Designing a minibinder against THEM4

The target is acyl-coenzyme A thioesterase THEM4 from Desulfarculaceae.

Target sequence: MGVFDAPPLNDDGGCFACGRNNPVGLGMRVGFEDGAAVCRIVLPAHYQGWPGIAHGGVVATLLDEIMAHALIKSGSHGVTTGMEIAYKAPLMLEREVVVLGRVVELKSRLAVTHGEVRQADGDVLLAQATARFLLRKGGQ

Starting minibinder sequence: DERTFTTRERFRVLGRLFLMTTRLIVDPEGDIRIEVEIRDANGRVVNEATFVYDADMTPEERADGEENQRRFMRATMRNIREALQ

Structure prediction before any mutation:
């Protein structure tokens, strides 16, 4: 059973990133501006890694989620099969960040996406990523 | 020698005008990129995507790509209608 045979996805609202039914979730609410998926968010202190700084895994979650939403806007759905993250600067807790995502290209059942996390004040790049998604086939 | 072909088409949704720009880019190896951009009357990007077809794609891979383009257009029309309501 390969990764390409992943079970069907059912949204029960439990997503760690955006799920309405996950009491410990990040609470991401994603919109769309100028062709990109956008989320503005302030991370509370309990998402820390080092003191005052968001855990790198939480940053990865922000990036994965925003790129998945960009894919949905393009009409496709899929699962992440790989992601490369560059951490440029610490994401300070309790400060607003802007998370941006877009689809770079669609080729057969593969999508390549790009994501960024920026400090809202001053528009400073904090992290960026490229990810690959395996697209679900269209149909029923 | 890379060649680029650009077309522009106007269309209406619920009385509002939109511009679709399509760039077809063919490289010397026969790989194709199709860049589609849709703008509203104010010039704001409503949706955009790039579709890639390698010269050696199988018929199934090409069909997947064509379905991606159809899904993109359906999603674009849905997004426009939702935004206008």
């Amino acid at each position: 059973m390969g990764v390409f045979d992943a079970p069907p996805l059912n949204d029960d609202g439990g997503c760690f990133a955006c799920g309405r039914n996950n009491p410990v979730g990040l609470g991401m609410r994603v919109g769309f501006e100028d062709g990109a998926a956008v989320c503005r968010i302030v991370l509370p202190a309990h998402y820390q890694g080092w003191p005052g700084i968001a855990h790198g895994g939480v940053v990865a979650t922000l990036l994965d989620e925003i790129m998945a939403h960009a894919l949905i806007k393009s009409g496709s759905h899929g699962v992440t099969t790989g992601m490369e993250i560059a951490y440029k600067a610490p994401l300070m807790l309790e400060r607003e960040v802007v998370v941006l995502g877009r689809v770079v290209e669609l080729k057969s059942r593969l999508a390549v996406t790009h994501g960024e996390v920026r400090q809202a004040d001053g528009d400073v790049l904090l992290a960026q990523a490229t990810a690959r998604f395996l697209l679900r086939k269209g149909g029923q | 020698d890379e060649r680029t072909f650009t077309t522009r088409e106007r269309f209406r949704v619920l009385g509002r005008l939109f511009l679709m720009t399509t760039r077809l880019i063919v490289d010397p190896e026969g790989d194709i990129r199709i860049e589609v951009e849709i703008r509203d009357a104010n010039g704001r990007v409503v949706n955009e995507a790039t579709f890639v077809y390698d010269a050696d794609m199988t018929p199934e891979e090409r069909a997947d790509g064509e379905e991606n383009q159809r899904r993109f257009m359906r999603a674009t029309m849905r997004n426009i209608r939702e935004a206008l309501q």

Every structure and outcome here reflects how a predictive model sees the interface, and none comes from an experiment.

The first mutant carries E60K, and predicted binding is reduced. The binder's helix residue Glu60 forms a salt bridge with target Lys137, whereas Lys60 finds no lasting partner. Putting a positive charge beside a lysine probably trades attraction for repulsion. The starting design remains the current lead.

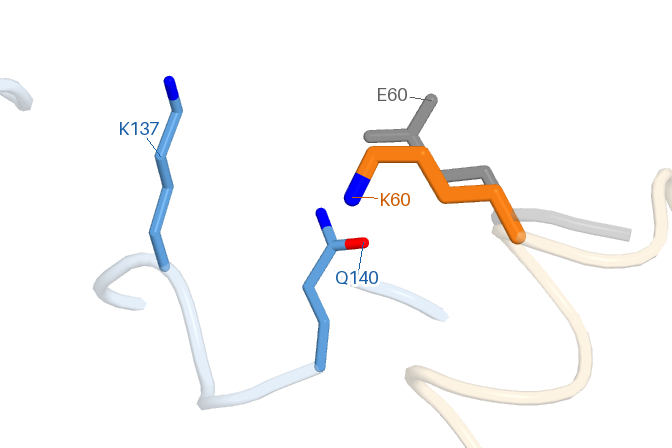
E60K near target Lys137 and Gln140, with the old side chain in gray, the new one in orange and target residues in blue. The close-ups each come from a single predicted structure, whose polar contacts are dashed; some don't hold up in repeat predictions, and the text doesn't count them.

Pairing T50I with G65H brings a large predicted loss. In the lead, Thr50 on the fourth strand rests against target Glu105 and makes a backbone hydrogen bond with target Leu106, while the helix's Gly65 grazes target Ser108. Either bulkier replacement might crowd the interface, but the model cannot place this mutant reliably, so its contacts are unknown.

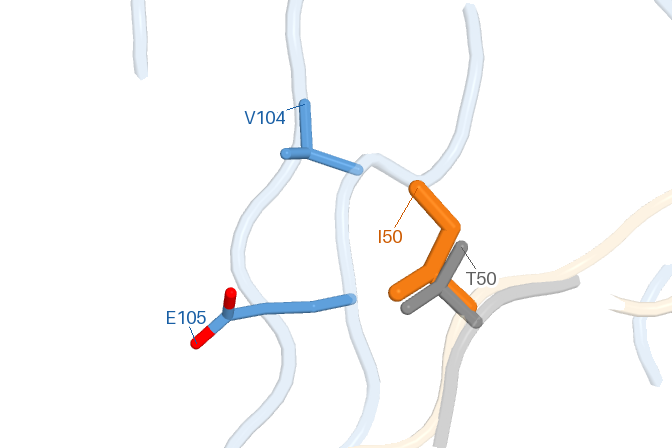
T50I laid onto the earlier design's pose, beside target Val104 and Glu105.

F5T with E29R is predicted to improve binding. Neither binder position, one on the first strand and one in a loop, keeps contact with the target before or after, so the contacts do not explain the gain. Both swaps enter the current lead.

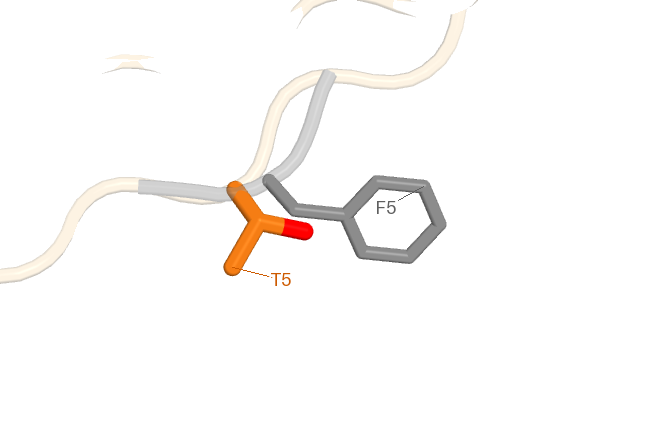
F5T, with no target residue close enough to draw.

The D64R mutant is expected to be a weaker binder. Asp64 on the binder's helix hydrogen-bonds to target Ser108 and lies against target Arg109. Arginine still touches both and reaches target Lys137, but gives up the hydrogen bond and brings its charge close to Arg109. As at position 60, this basic patch seems to prefer an acid.

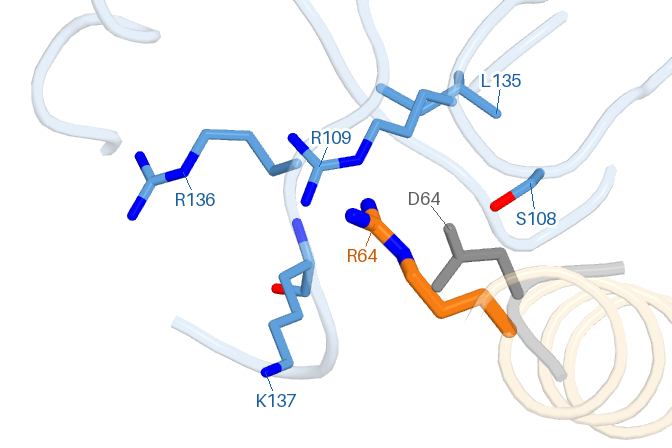
D64R among target Ser108, Arg109, Leu135, Arg136 and Lys137.

With R44Q and R74K, predicted binding is essentially unchanged. Binder loop position 44 only brushes target Asp34 as either arginine or glutamine, and helix position 74 has no persistent contact in either form. Little seems to be at stake, and neither swap is kept.

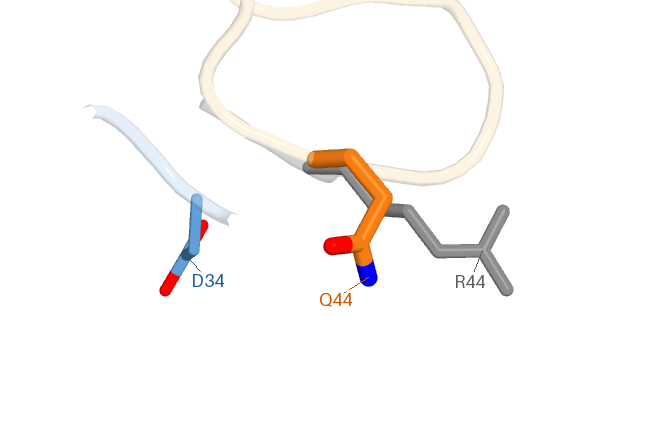
R44Q beside target Asp34.

R33N plus E61R makes the design far less likely to bind, by the model. The lead's Arg33, on the third strand, forms a salt bridge with target Glu105, and its helix residue Glu61 sits against target Ser108. No dependable complex emerges for the mutant. Removing a charge pair while adding positive charge near target Lys107 and Arg109 is a plausible cause.

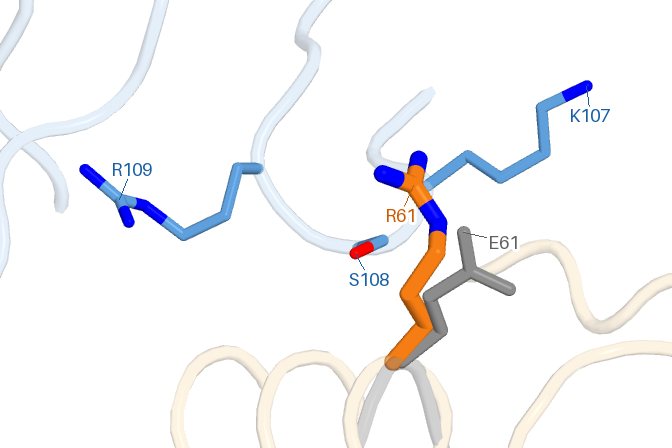
E61R laid onto the earlier design's pose, near target Lys107, Ser108 and Arg109.

D54N and A75F together are predicted to impair binding severely. In a binder loop, Asp54 makes a salt bridge with target Lys107, which the neutral Asn54 hardly reaches. On the helix, Ala75 skims the target, whereas Phe75 presses against target Ile72, Lys73 and Gly75. More contact need not help: the ring may be too bulky, the lost charge may be costly, or both.

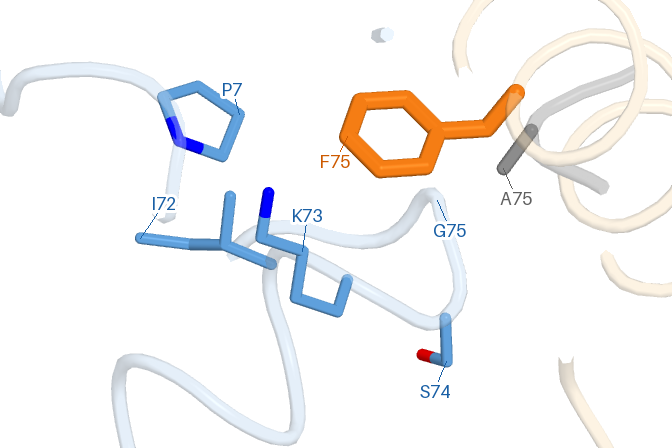
A75F with target Pro7, Ile72, Lys73, Ser74 and Gly75.

Combining F72W and A75T on the binder's helix gives a predicted loss. Phe72 leans on target Ser74, while Trp72 only grazes that serine and target Leu106. Thr75 meets target Ser74 and Gly75 more fully than alanine does. Backbone hydrogen bonds around the binder's fourth strand also rearrange, and this pair alone cannot show which swap is responsible.

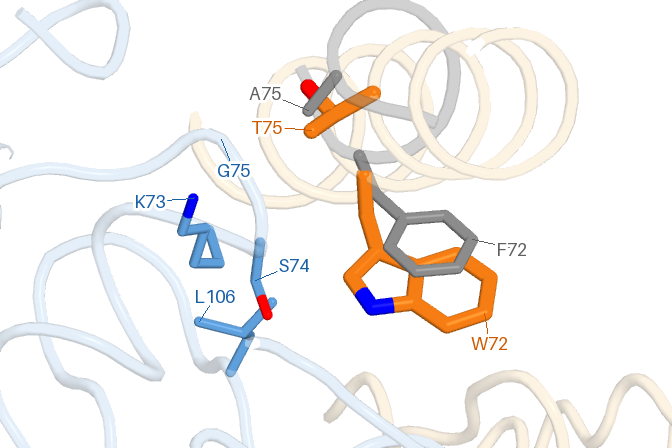
A75T and F72W near target Lys73, Ser74, Gly75 and Leu106.

When F72W comes with E66A, predicted binding stays about level. Binder helix position 66 has no regular partner either way, and Trp72 lies on target Leu106 instead of Ser74. Tryptophan thus looks tolerable, which casts suspicion on Thr75 in the previous mutant. The current lead stays as it is.

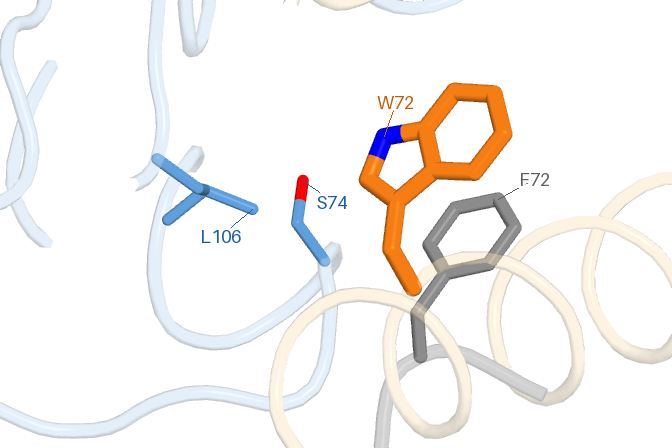
F72W beside target Ser74 and Leu106.

N68G with N79D sharply reduces predicted binding. On the lead's helix, Asn68 hydrogen-bonds to the backbone of target Ser108, and Asn79 rests against target Lys73. The mutant's placement is too uncertain to read. Glycine has no side chain to make that bond and tends to loosen helices, though the new acid at position 79 could also contribute.

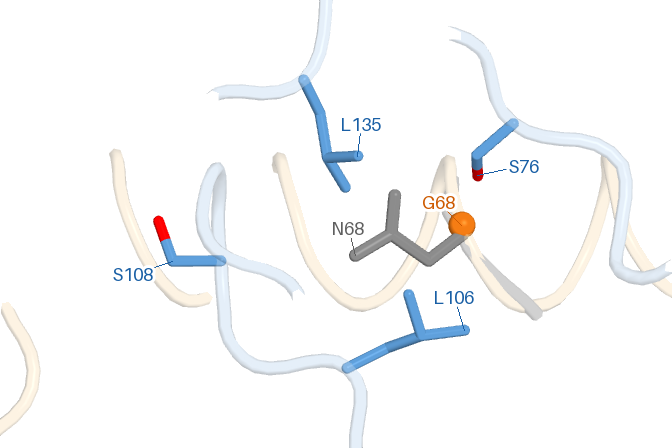
N68G laid onto the earlier design's pose, near target Ser76, Leu106, Ser108 and Leu135.

A mutant bearing R33N and E48P is less likely to bind, by the model. Binder Asn33 loses the arginine's salt bridge to target Glu105. On the fourth strand, Glu48 lightly touches target Asp34 and Gly35, and Pro48 instead brushes target Arg102 and Val103. The missing bridge may account for the loss, but proline can also distort a strand.

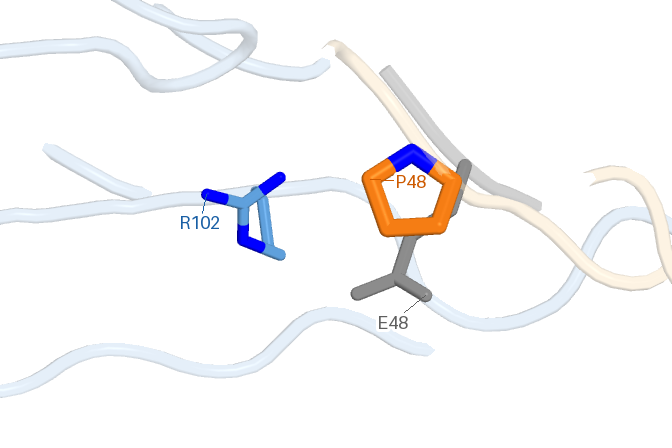
E48P near target Arg102, with the old binder laid onto the new pose.

R44K and E61M are jointly predicted to impair binding. Binder Lys44 stays at the fringe of target Asp34, much like the arginine. Met61 only skims target Ser108 and Arg109, where Glu61 sits firmly on the serine, and binder Asp54 and Met57 lose their packing against target Lys107. The less conservative swap, E61M, is the likelier cause.

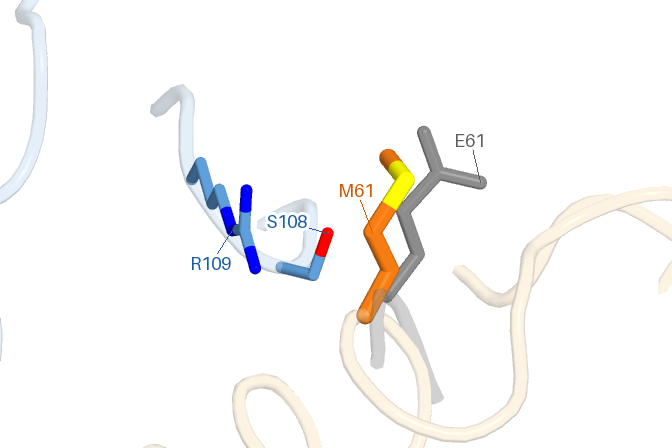
E61M beside target Ser108 and Arg109.

F72V with N79R is expected to make a much weaker binder. The lead's Phe72 and Asn79 lie against target Ser74 and Lys73, respectively, and the model settles on no clear arrangement once they are replaced. Valine may leave a gap where the ring was, and arginine may be repelled by the lysine.

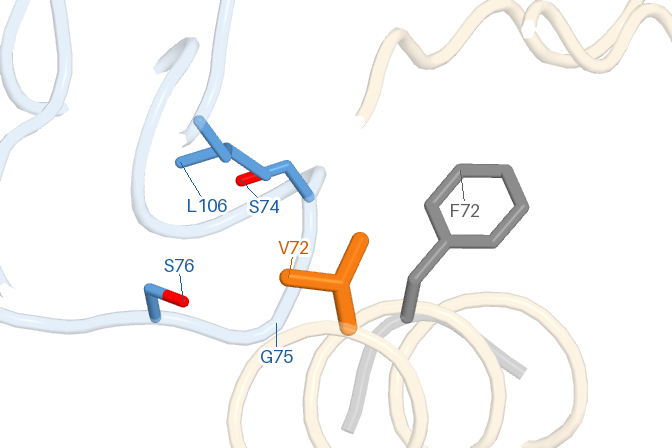
F72V laid onto the earlier design's pose, near target Ser74, Gly75, Ser76 and Leu106.

E35P yields a predicted gain. This position on the binder's third strand does not engage the target as either residue, but contacts change elsewhere. Binder Val46 and Thr50 gain backbone hydrogen bonds with target Gly35 and Val104, respectively, and binder Asn68 settles against target Leu106. Meanwhile, binder Val45 releases target Asp34, and binder Asn47 releases target Lys73. Proline may reshape the sheet so that the fourth strand pairs better with the target. E35P joins F5T and E29R in the current lead.

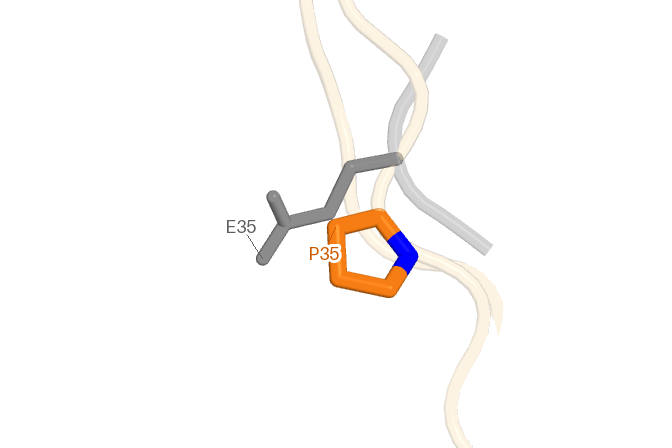
E35P, with no target residue near enough to show.

With E48F and E61K, predicted binding falls. Binder position 48 exchanges a glancing contact with target Val103 for one with target Ser74, so the ring finds little to cover. Binder Lys61 still lies on target Ser108, but places positive charge in a basic neighborhood. The contacts gained with E35P disappear, and either swap could be responsible.

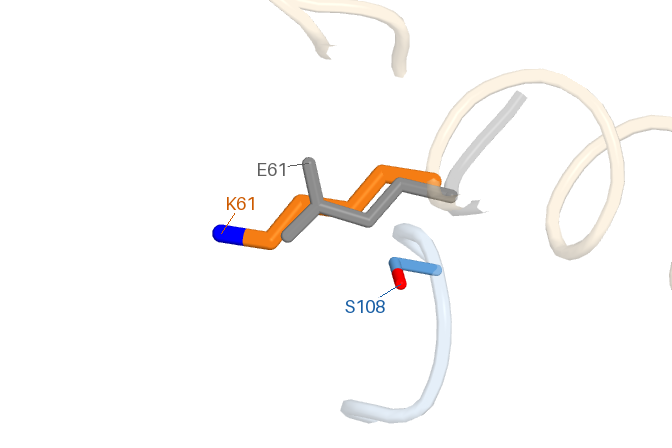
E61K beside target Ser108.

E61A plus N79Q produces a large predicted loss. Binder Ala61 scarcely reaches target Ser108. Binder Gln79 keeps the asparagine's hydrogen bond to the backbone of target Lys73 and also bonds to its side chain, but no longer lies against target Phe32. Again the contacts gained with E35P vanish. Every replacement of Glu61 so far accompanies a loss, suggesting that it matters, although it never changes alone.

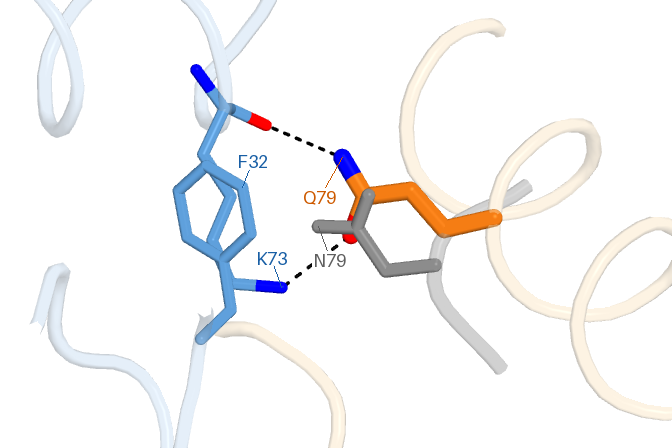
N79Q near target Phe32 and Lys73.

The single swap D54A is predicted to impair binding. The salt bridge from binder Asp54 to target Lys107 is gone, alanine offers no contact in its place, and binder Met57 also comes off that lysine. With no second swap involved, this is direct support for an acid in this loop, probably to hold the lysine in position.

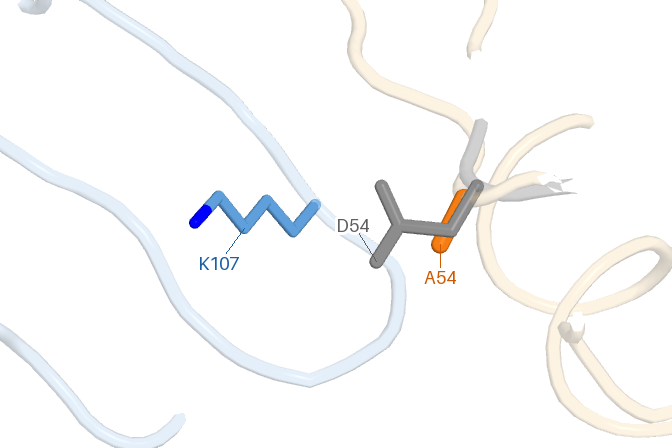
D54A beside target Lys107.

T50K with F72I is far less likely to bind, by the model. The lead's Thr50 pairs through its backbone with target Val104 and Leu106 and rests on target Glu105, while its Phe72 now just grazes target Ser74. Lysine might seem a natural partner for Glu105, yet the mutant has no trustworthy docked structure. A long side chain may disturb the strand pairing, or isoleucine, branched like valine, may substitute poorly for the ring.

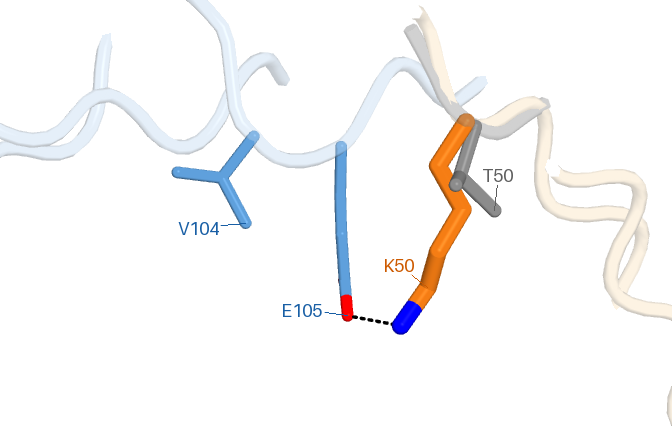
T50K near target Val104 and Glu105.

A49V with F72W is expected to make a stronger binder. On the binder's fourth strand, Ala49 makes only faint contact, whereas Val49 nestles against target Val103, Glu105 and Leu106. Binder Trp72 lightly touches target Leu106 as well as Ser74. Valine suits strands and adds nonpolar surface, and F72W brings no gain in its earlier pairings, so A49V is the likelier contributor, though it is not tested alone. Both swaps are kept.

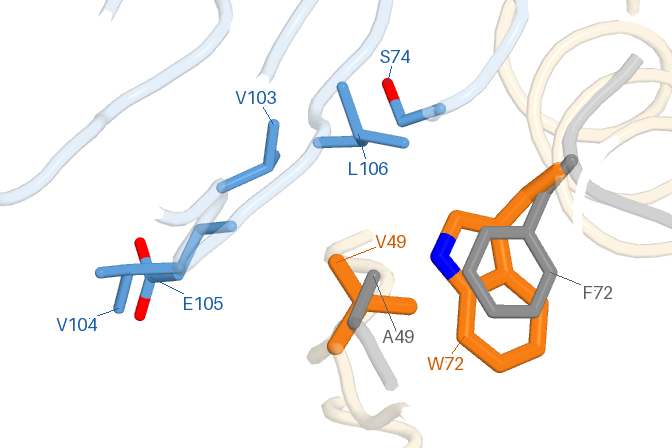
A49V and F72W with target Ser74, Val103, Val104, Glu105 and Leu106.

The best design overall carries F5T, E29R, E35P, A49V and F72W. Its predicted binding is greatly improved over the start, and the model is confident in its interface.

Final sequence: DERTTTTRERFRVLGRLFLMTTRLIVDPRGDIRIPVEIRDANGRVVNEVTFVYDADMTPEERADGEENQRRWMRATMRNIREALQ

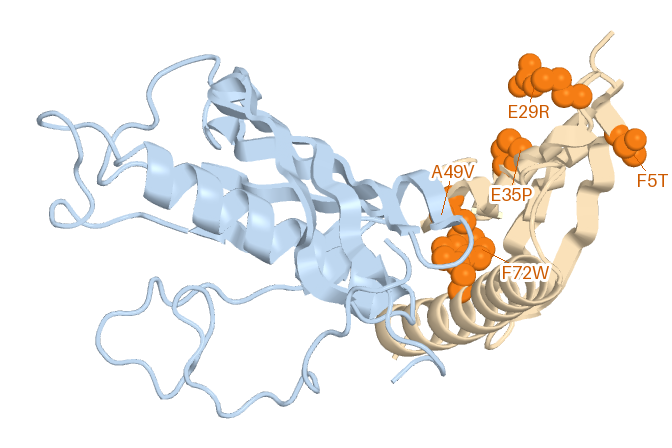
The whole final complex, with the target in pale blue, the binder in pale orange and side chains that differ from the start as orange spheres.

The predictions favor a binder that lays a strand along the target's Val103 to Lys107. Binder Thr50 and Val52 supply the backbone pairing, Val46 bonds to target Gly35, and the nonpolar Val49 and Phe51 cover target Leu106. Positions without target contact count too: binder Pro35 appears to support this pairing, and Thr5 with Arg29 helps for reasons the contacts do not reveal.

Around that strand, the model prefers complementary charges. Binder Asp54, Glu60 and Asp64 face the target's basic Lys107, Lys137 and Arg109, and replacing each alone reduces predicted binding. Paired swaps suggest also keeping binder Glu61 against target Ser108, and binder Arg33 opposite target Glu105. Along the binder's helix, they point to asparagines at 68 and 79 for hydrogen bonds to the target backbone, an aromatic ring at 72 and a small residue at 75.

The clearest things to avoid, by these predictions, are removing those acids and pointing lysine or arginine at the target's basic patch. More tentatively, since each comes with another swap, the model disfavors isoleucine or lysine at binder position 50, glycine at 68, valine or isoleucine at 72, and added bulk at 75.